The starting design is a 116-residue nanobody that lies against a largely helical face of its target, a DUF1840 domain-containing protein from Pseudomonadota. All structures and all gains or losses in binding described here are computed, and none has been checked by measurement.

Target sequence: MSLYRFKSRETGDLVMLAQHGKRLLEILGKDPSGPGVVMHQQMPAAIQAIRDAIVLEEADQKRQIEEAAARGDVAPVFDQVSLRMRSAPFIEMLERCEKAGVEIVWGV

Starting nanobody: EVQLVESGGGLVQPGRSLTLSCAASGFISSITIMGWYRQAPGKQRELVAAILEGEPLYADSVKGRFTISRDNAKNSIYLQMNSLRPEDTALYYCAALGSDVLQYYWGQGTQVTVSS

This is the structural model for those sequences.
């Protein structure tokens, strides 16, 4: 099981499972396979993109539960650690770095 | 730069339908999220529907009534709004995330008014 590391001089490193880091970068449209950066000017859009993805995931999961119940089927099971929970530390990192005017990097 | 142009808004009676269109131009290959937001007077802008990584997803308030679709060849998205309610009255914005610069682009909005 591999790890993903986001670095900033403001917050220090944020480490997570590689699959979770990859998902966050895919939401942002960033290439997870190499080094990259989010500049502080980009952080408001990054935060908004992740929050939108959370809202959409939660609404879709609710829809699936309701549709299963309407059919009399067993409710679907989702990962216990939701996108909201997995992304919360990264959103906090983005917020701090935006305020401080400091970038976040990875793959370095 | 991405430019977004909405169309299709108007005044309609409750229970009727409208289709909104949004055409994107510019650096098209860099769009990763594209969708619809709305803002009613005195309220915060809220997400209505979006296509994220090719998957159409909907806010709870519009599920079963609204359908988003994308025509990648025309770089356009559409919002089919059925069973309209007065609560759907809002200025509807098209938005896109340009991934190269990591910036949301917003259209000017199209007004939808649902009233008797």
């Amino acid at each position: 099981m591999s790890l993903y590391r986001f670095k900033s001089r403001e917050t220090g490193d944020l480490v997570m499972l590689a699959q979770h880091g990859k998902r966050l970068l895919e939401i942002l449209g960033k290439d997870p396979s190499g080094p990259g950066v989010v500049m502080h000017q980009q952080m408001p859009a990054a935060i908004q993109a992740i929050r939108d993805a959370i809202v959409l995931e939660e609404a879709d999961q609710k829809r699936q539960i309701e549709e299963a119940a309407a059919r009399g089927d067993v409710a679907p099971v989702f990962d216990q650690v939701s996108l909201r929970m997995r992304s919360a530390p990264f959103i906090e990192m983005l917020e701090r770095c935006e305020k401080a005017g400091v970038e976040i990097v990875w793959g370095v | 730069e991405v430019q977004l142009v909405e169309s299709g808004g108007g005044l309609v009676q409750p229970g009727r339908s409208l289709t909104l269109s949004c055409a994107a131009s510019g650096f098209i290959s860099s769009i990763t999220i594209m969708g619809w937001y709305r803002q009613a007077p005195g309220k915060q802008r809220e997400l209505v529907a979006a296509i994220l990584e090719g998957e159409p997803l909907y806010a709870d308030s519009v599920k079963g009534r609204f359908t988003i679709s994308r025509d990648n060849a025309k770089n356009s998205i559409y919002l089919q709004m059925n069973s309209l309610r007065p609560e759907d009255t809002a200025l509807y914005y098209c938005a896109a995330l340009g991934s190269d610069v990591l910036q949301y682009y917003w259209g000017q909005g199209t007004q939808v008014t649902v009233s008797s």

Residues are numbered sequentially along each chain, without an antibody numbering scheme. In the binder's CDR3 loop, L102 rests among target L28, V38, Q42 and A46, while Y104 lies along target A45, Q48 and A49. Binder I33 in CDR1 also meets target A49, and in CDR2, L57 leans on target L56 and D60 while E53 pairs with target R23. The framework takes part too: Y37 hydrogen-bonds to target D52, L47 covers target D52, V55 and L56, and binder D60 and K63 form salt bridges with target K62 and E66. Each variant is made from the running best, which at first is this design.

The first variant combines S99->W and Q103->V in CDR3 and is predicted to diminish binding greatly. The serine sits against target G29, while the glutamine only grazes target A45. Tryptophan may be too bulky so close to the target's backbone, but the variant has no reliable pose, and either substitution could be responsible.

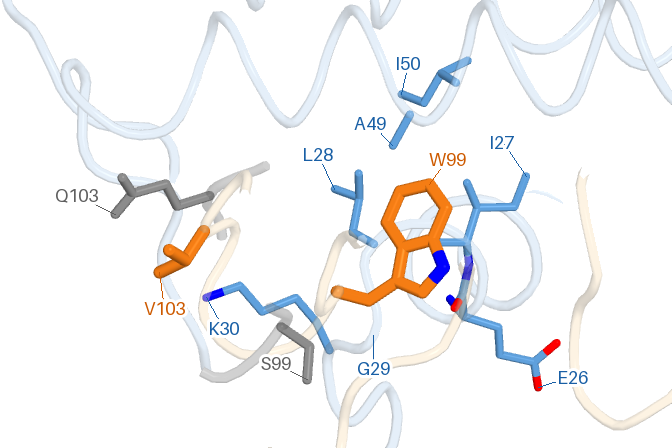
S99->W and Q103->V overlaid on the earlier pose near target G29 and A49, with old side chains gray, new ones orange and target residues blue. These views use one predicted model apiece and draw its polar contacts as dashes; some don't hold up in repeat predictions, and the text doesn't count them.

In CDR2, L57->W with Y58->L is inferior by the score. The original leucine contacts target L56 and D60, and the tyrosine brushes target L56 and A59. The pair shifts aromatic bulk one position along the chain, but where the new side chains settle is uncertain.

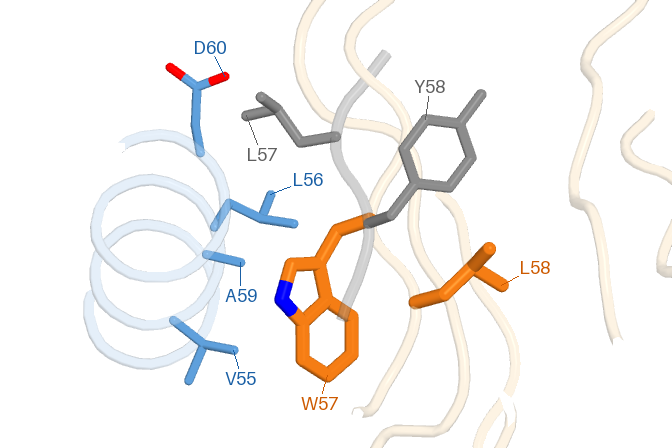
L57->W and Y58->L beside target V55, L56, A59 and D60.

Pairing T32->L in CDR1 with Y58->F in CDR2 is expected to hurt badly. Binder T32 lightly touches target I27, L28 and G29, and Y58 is similarly peripheral. Both substitutions remove a hydroxyl group and leave a more hydrophobic surface. No dependable complex emerges, and such faint original contacts do not explain the loss.

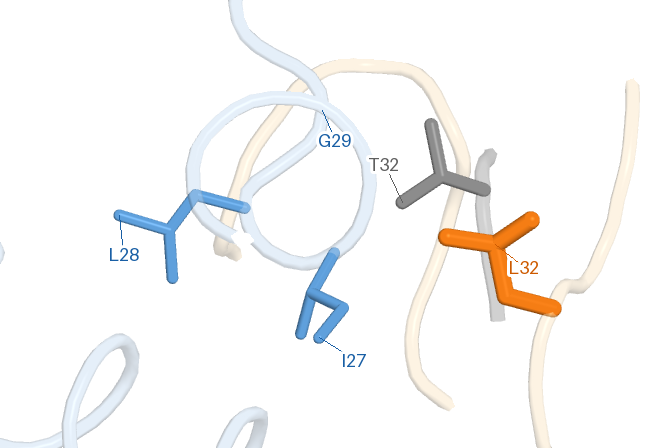
T32->L next to target I27, L28 and G29.

A variant carrying L57->W and L102->G is far inferior by the score. Glycine removes the whole CDR3 side chain that lay among target L28, V38, Q42 and A46, and makes the loop more flexible. Lost hydrophobic packing is a plausible cause, although the pose is uncertain and the tryptophan in CDR2 may contribute.

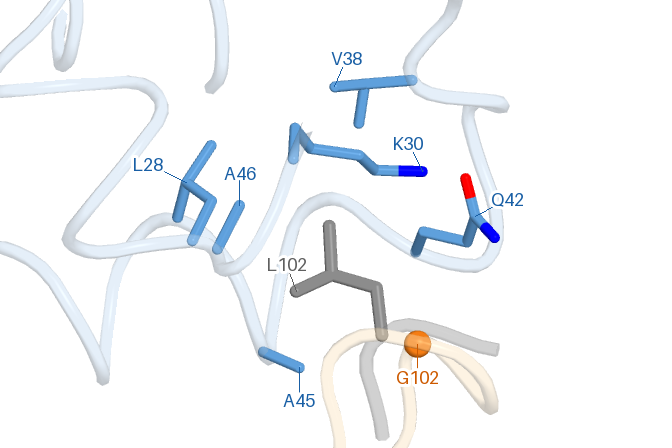
L102->G overlaid on the earlier pose among target L28, V38, Q42 and A46.

On its own, T32->Y is predicted to diminish binding sharply. The small threonine skirts target I27, L28 and G29, where a helix gives way to a loop. The tyrosine cannot be placed with confidence, but limited room here would fit both this result and that of the earlier leucine variant.

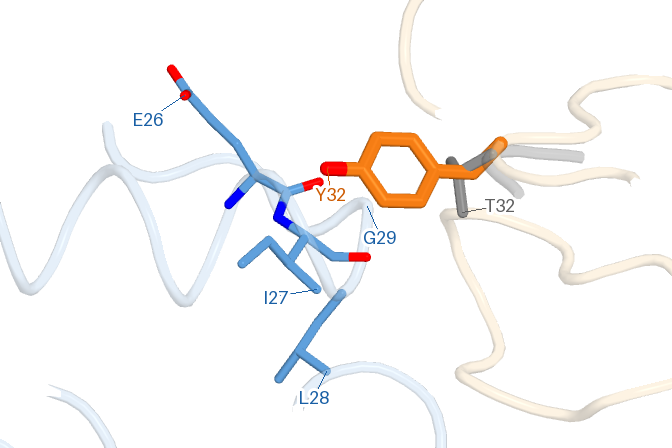
T32->Y overlaid on the earlier pose by target E26, I27, L28 and G29.

Together, L57->I and Y104->T are expected to hurt considerably. Isoleucine keeps a hydrophobic side chain at the position facing target L56, with different branching. Threonine is much shorter than the tyrosine, which spans target A45, Q48 and A49 and hydrogen-bonds to target D52. That lost reach may matter, though the variant yields no trustworthy pose to show it.

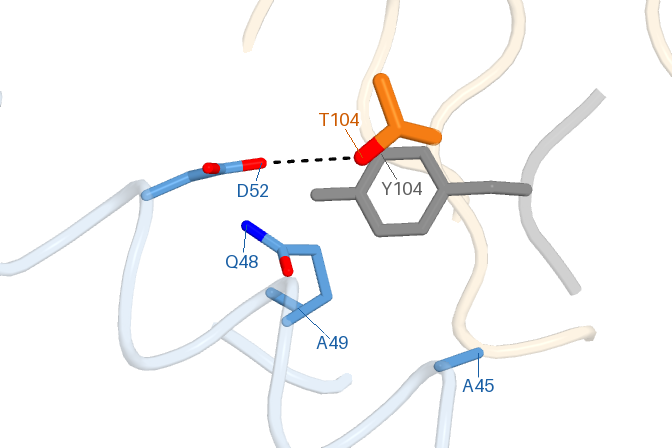
Y104->T beside target A45, Q48, A49 and D52.

The combination of L102->V and Y104->R is also much inferior by the score. Valine shortens the side chain that reaches target L28 and V38, and arginine replaces the ring over target A45 and A49 with a flexible, charged chain. Arginine could in principle pair with target D52, but no reliable structure supports that pairing.

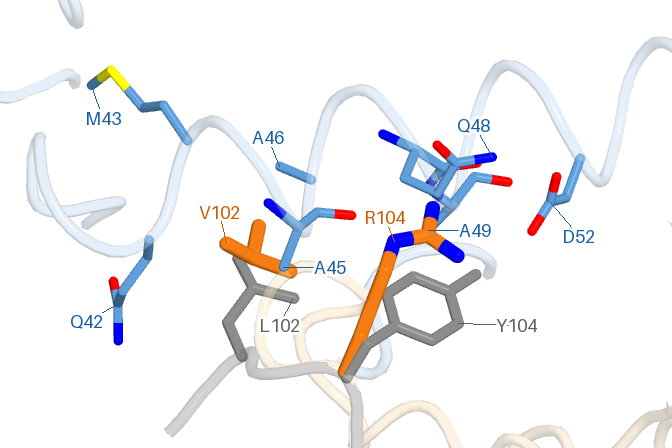
L102->V and Y104->R overlaid on the earlier pose near target Q42, A45, A49 and D52.

The single substitution D100->S in CDR3 is predicted to diminish binding greatly. The aspartate hardly meets target Q42, and the serine's placement is unresolved, so contacts do not account for the result. The aspartate might instead support the shape of the loop.

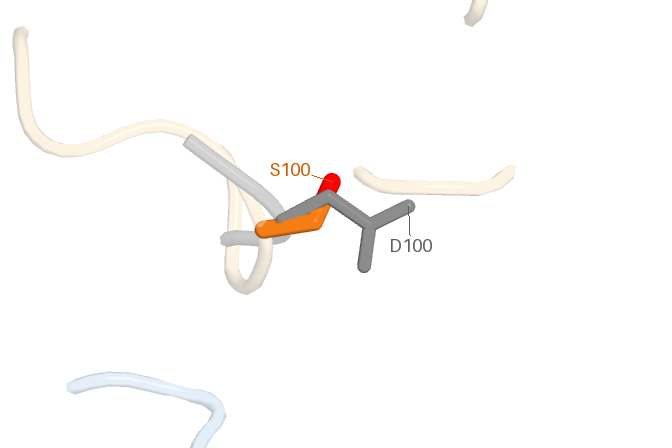
D100->S overlaid on the earlier pose, with no target residue close enough to draw.

Y104->M alone is expected to hurt severely. Methionine remains hydrophobic, but lacks the flat ring that covers target A45, Q48 and A49 and the hydroxyl that can bond to target D52. Its own contacts are uncertain. Taken with the threonine and arginine variants, the result suggests that this patch suits tyrosine's shape and reach.

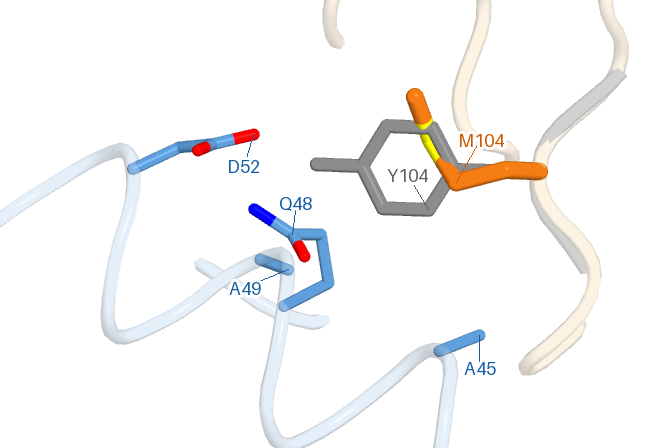
Y104->M overlaid on the earlier pose against target A45, Q48, A49 and D52.

With A50->I in CDR2, the design is far inferior by the score. The alanine only just reaches target L56, so a larger hydrophobic group might seem to offer better packing. The variant has no convincing pose, however, and the branched side chain may simply need more space than is available.

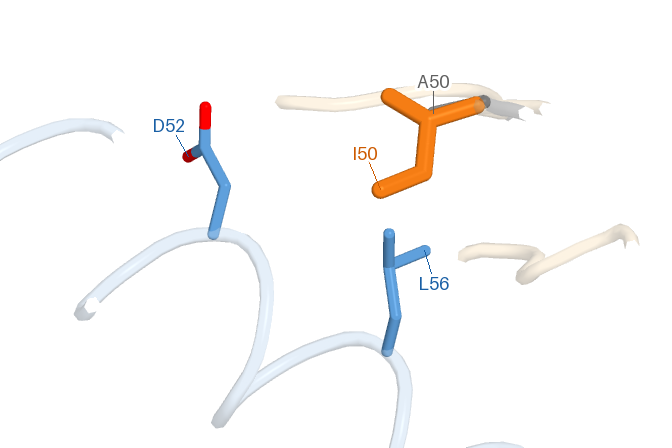
A50->I overlaid on the earlier pose near target D52 and L56.

L102->F is predicted to diminish binding steeply. Leucine fits among target L28, V38, Q42 and A46, whereas no fit is established for the larger, more rigid phenylalanine. Since the variants containing glycine and valine also fare poorly, this site appears to select for size and shape as well as hydrophobicity.

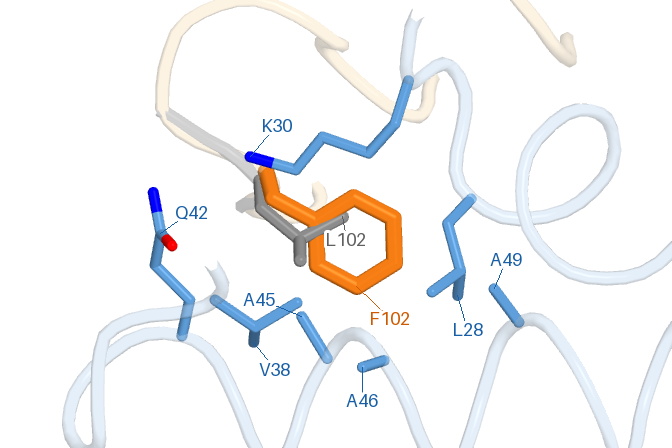
L102->F among target L28, V38, Q42 and A46.

Introducing S99->Y with L102->M is expected to hurt a great deal. Tyrosine adds a ring where serine meets target G29, and methionine offers roughly leucine's volume without its branch at the site by target L28 and V38. Either could spoil a close fit, and the uncertain structure cannot distinguish them.

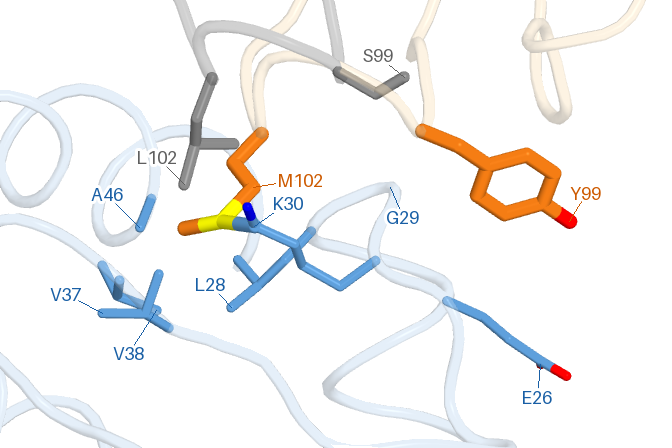
S99->Y and L102->M near target L28, G29, V38 and A46.

When S99->Y is paired with D100->N, the variant is again far inferior by the score. Asparagine keeps the approximate shape of the aspartate near target Q42 but removes its charge. No firm pose results, so crowding at target G29 and loss of that charge both remain possible explanations.

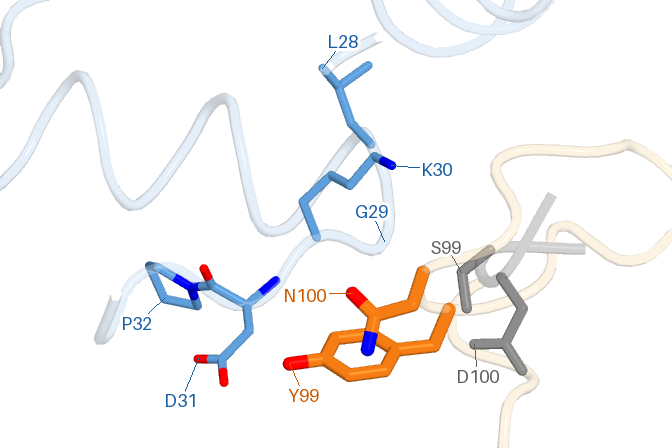
S99->Y and D100->N beside target L28, G29, K30, D31 and P32.

L57->T with Q103->E is predicted to diminish binding. Threonine has less nonpolar surface than the leucine that meets target L56 and D60, and glutamate adds a charge where glutamine skims target A45. The new contacts are unresolved, and the two effects cannot be separated. The starting design is still the running best.

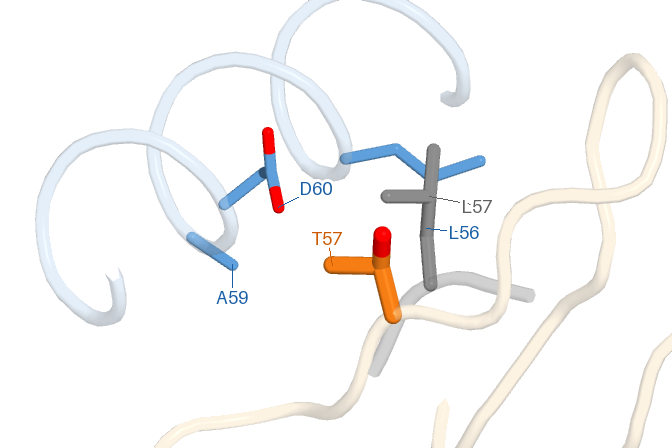
L57->T next to target L56, A59 and D60.

Y58->E in CDR2 is predicted to boost binding greatly. Like the tyrosine, the glutamate makes only glancing contact with target L56 and A59, so direct contacts do not explain the gain. One possibility is that a negative charge suits the neighborhood of target K62 and R63. The substitution is carried forward in the new running best.

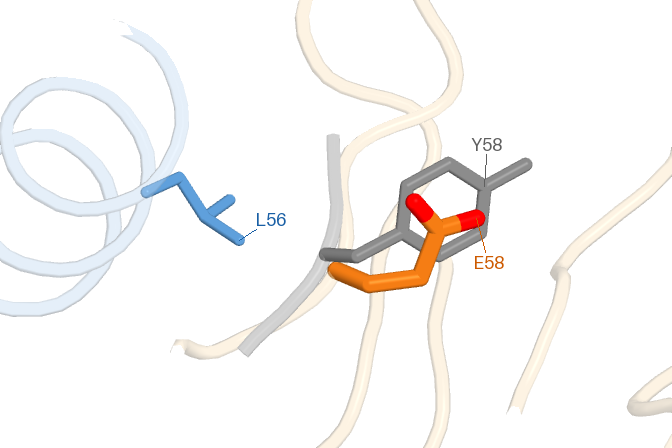
Y58->E near target L56.

On this background, L57->Y is expected to hurt. Tyrosine lies against target L56 and D60 just as leucine does, so its ring and hydroxyl bring no new partner. An aromatic group may fit less comfortably on this stretch of helix, which would agree with the tryptophan variants. The substitution is not kept.

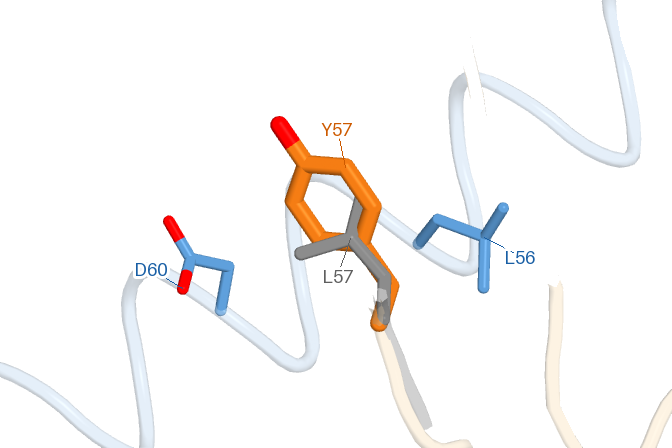
L57->Y against target L56 and D60.

The CDR2 pair L52->I and L57->R is superior by the score. Binder L52 contacts target A53 and L56, and isoleucine extends that patch to target I27 and D52. Arginine preserves the packing against target L56 and D60 and adds a salt bridge to that aspartate, as suits a long hydrocarbon stem with a positive tip.

Elsewhere, binder T32 shifts from target I27 to G29, binder E53 meets target I27, and binder S99 gains a hydrogen bond to the backbone of target G29. Binder L47 loses contact with target V55, and binder Y104 loses its hydrogen bond to target D52. Neither substitution can take sole credit, and both enter the running best.

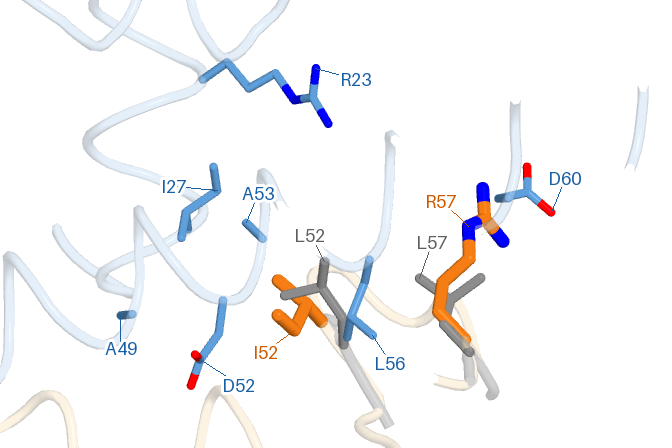
L52->I and L57->R with target I27, D52, A53, L56 and D60.

E53->N, also in CDR2, is predicted to leave binding about unchanged. Glutamate forms a salt bridge with target R23 and touches target I27, but lies near the like charge of target E26. Asparagine instead hydrogen-bonds to target R23 and the backbone of target E26. Lost attraction and relieved repulsion may roughly cancel, and the running best retains E53.

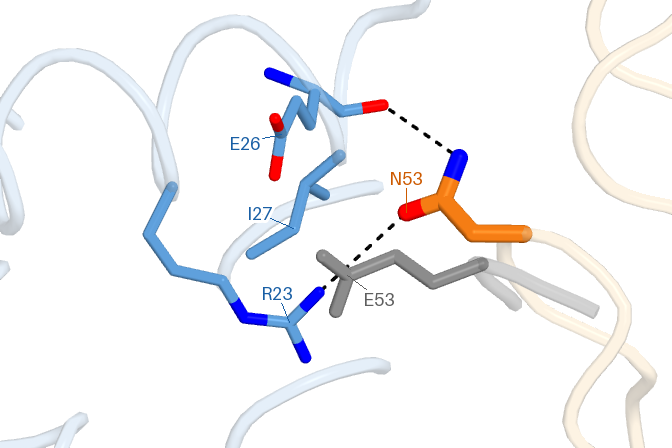
E53->N beside target R23, E26 and I27.

Combining A59->N in CDR2 with G98->V in CDR3 is expected to help. Binder A59 grazes target L56 and A59, and asparagine adds only a light touch on target V55. Position 98 has no persistent target contact before or after, while binder L47 regains its packing on target V55. The benefit may be indirect, perhaps because valine restricts a flexible loop, but neither substitution is tested alone. Both are kept.

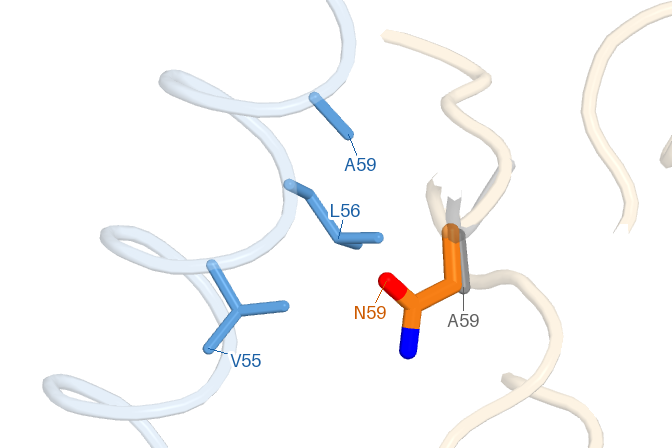
Binder A59->N near target V55, L56 and A59.

This last variant is the best overall. It carries L52->I, L57->R, Y58->E, A59->N and G98->V, and is far superior to the start by the score. In its confidently modelled interface, binder E58 forms a salt bridge with target R63, a contact not seen when that substitution first appears.

Final nanobody: EVQLVESGGGLVQPGRSLTLSCAASGFISSITIMGWYRQAPGKQRELVAAIIEGEPRENDSVKGRFTISRDNAKNSIYLQMNSLRPEDTALYYCAALVSDVLQYYWGQGTQVTVSS

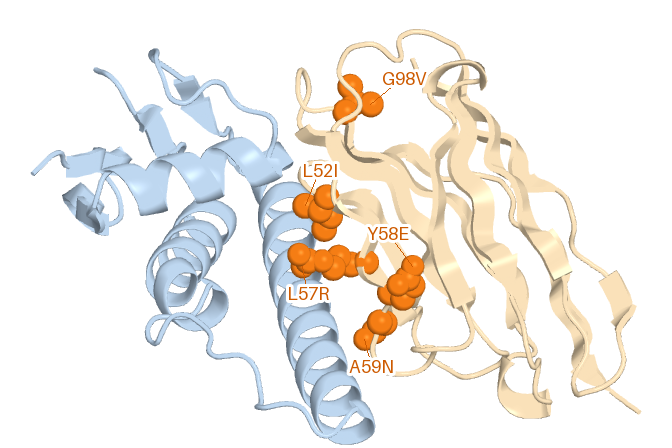
The whole final complex, with the target pale blue, the binder pale orange and side chains that differ from the start as orange spheres.

For this target, the predictions favor closely fitted nonpolar contacts bordered by complementary charges. In CDR3, they favor leucine at 102 against target L28, V38 and Q42, and tyrosine at 104 over target A45, Q48 and A49. The tyrosine's ring may matter more than its hydrogen bond, which the best design lacks. Binder I33, L47 and I52 extend the packing, while Y37, S99 and the backbone of V101 supply hydrogen bonds. Along the target's charged helix, the favored design sets binder R57 against target D60, binder E58 against target R63, binder D60 against target K62 and binder K63 against target E66. Facing target R23, binder position 53 accepts either glutamate or asparagine.

The predictions argue against reshaping binder L102 or Y104, enlarging T32 or A50, replacing D100 with serine, or placing an aromatic ring at 57. Large rings at 99 are also suspect, although they appear only alongside other substitutions. Positions with little direct contact deserve care as well, since some of the largest predicted changes in binding, in both directions, arise there.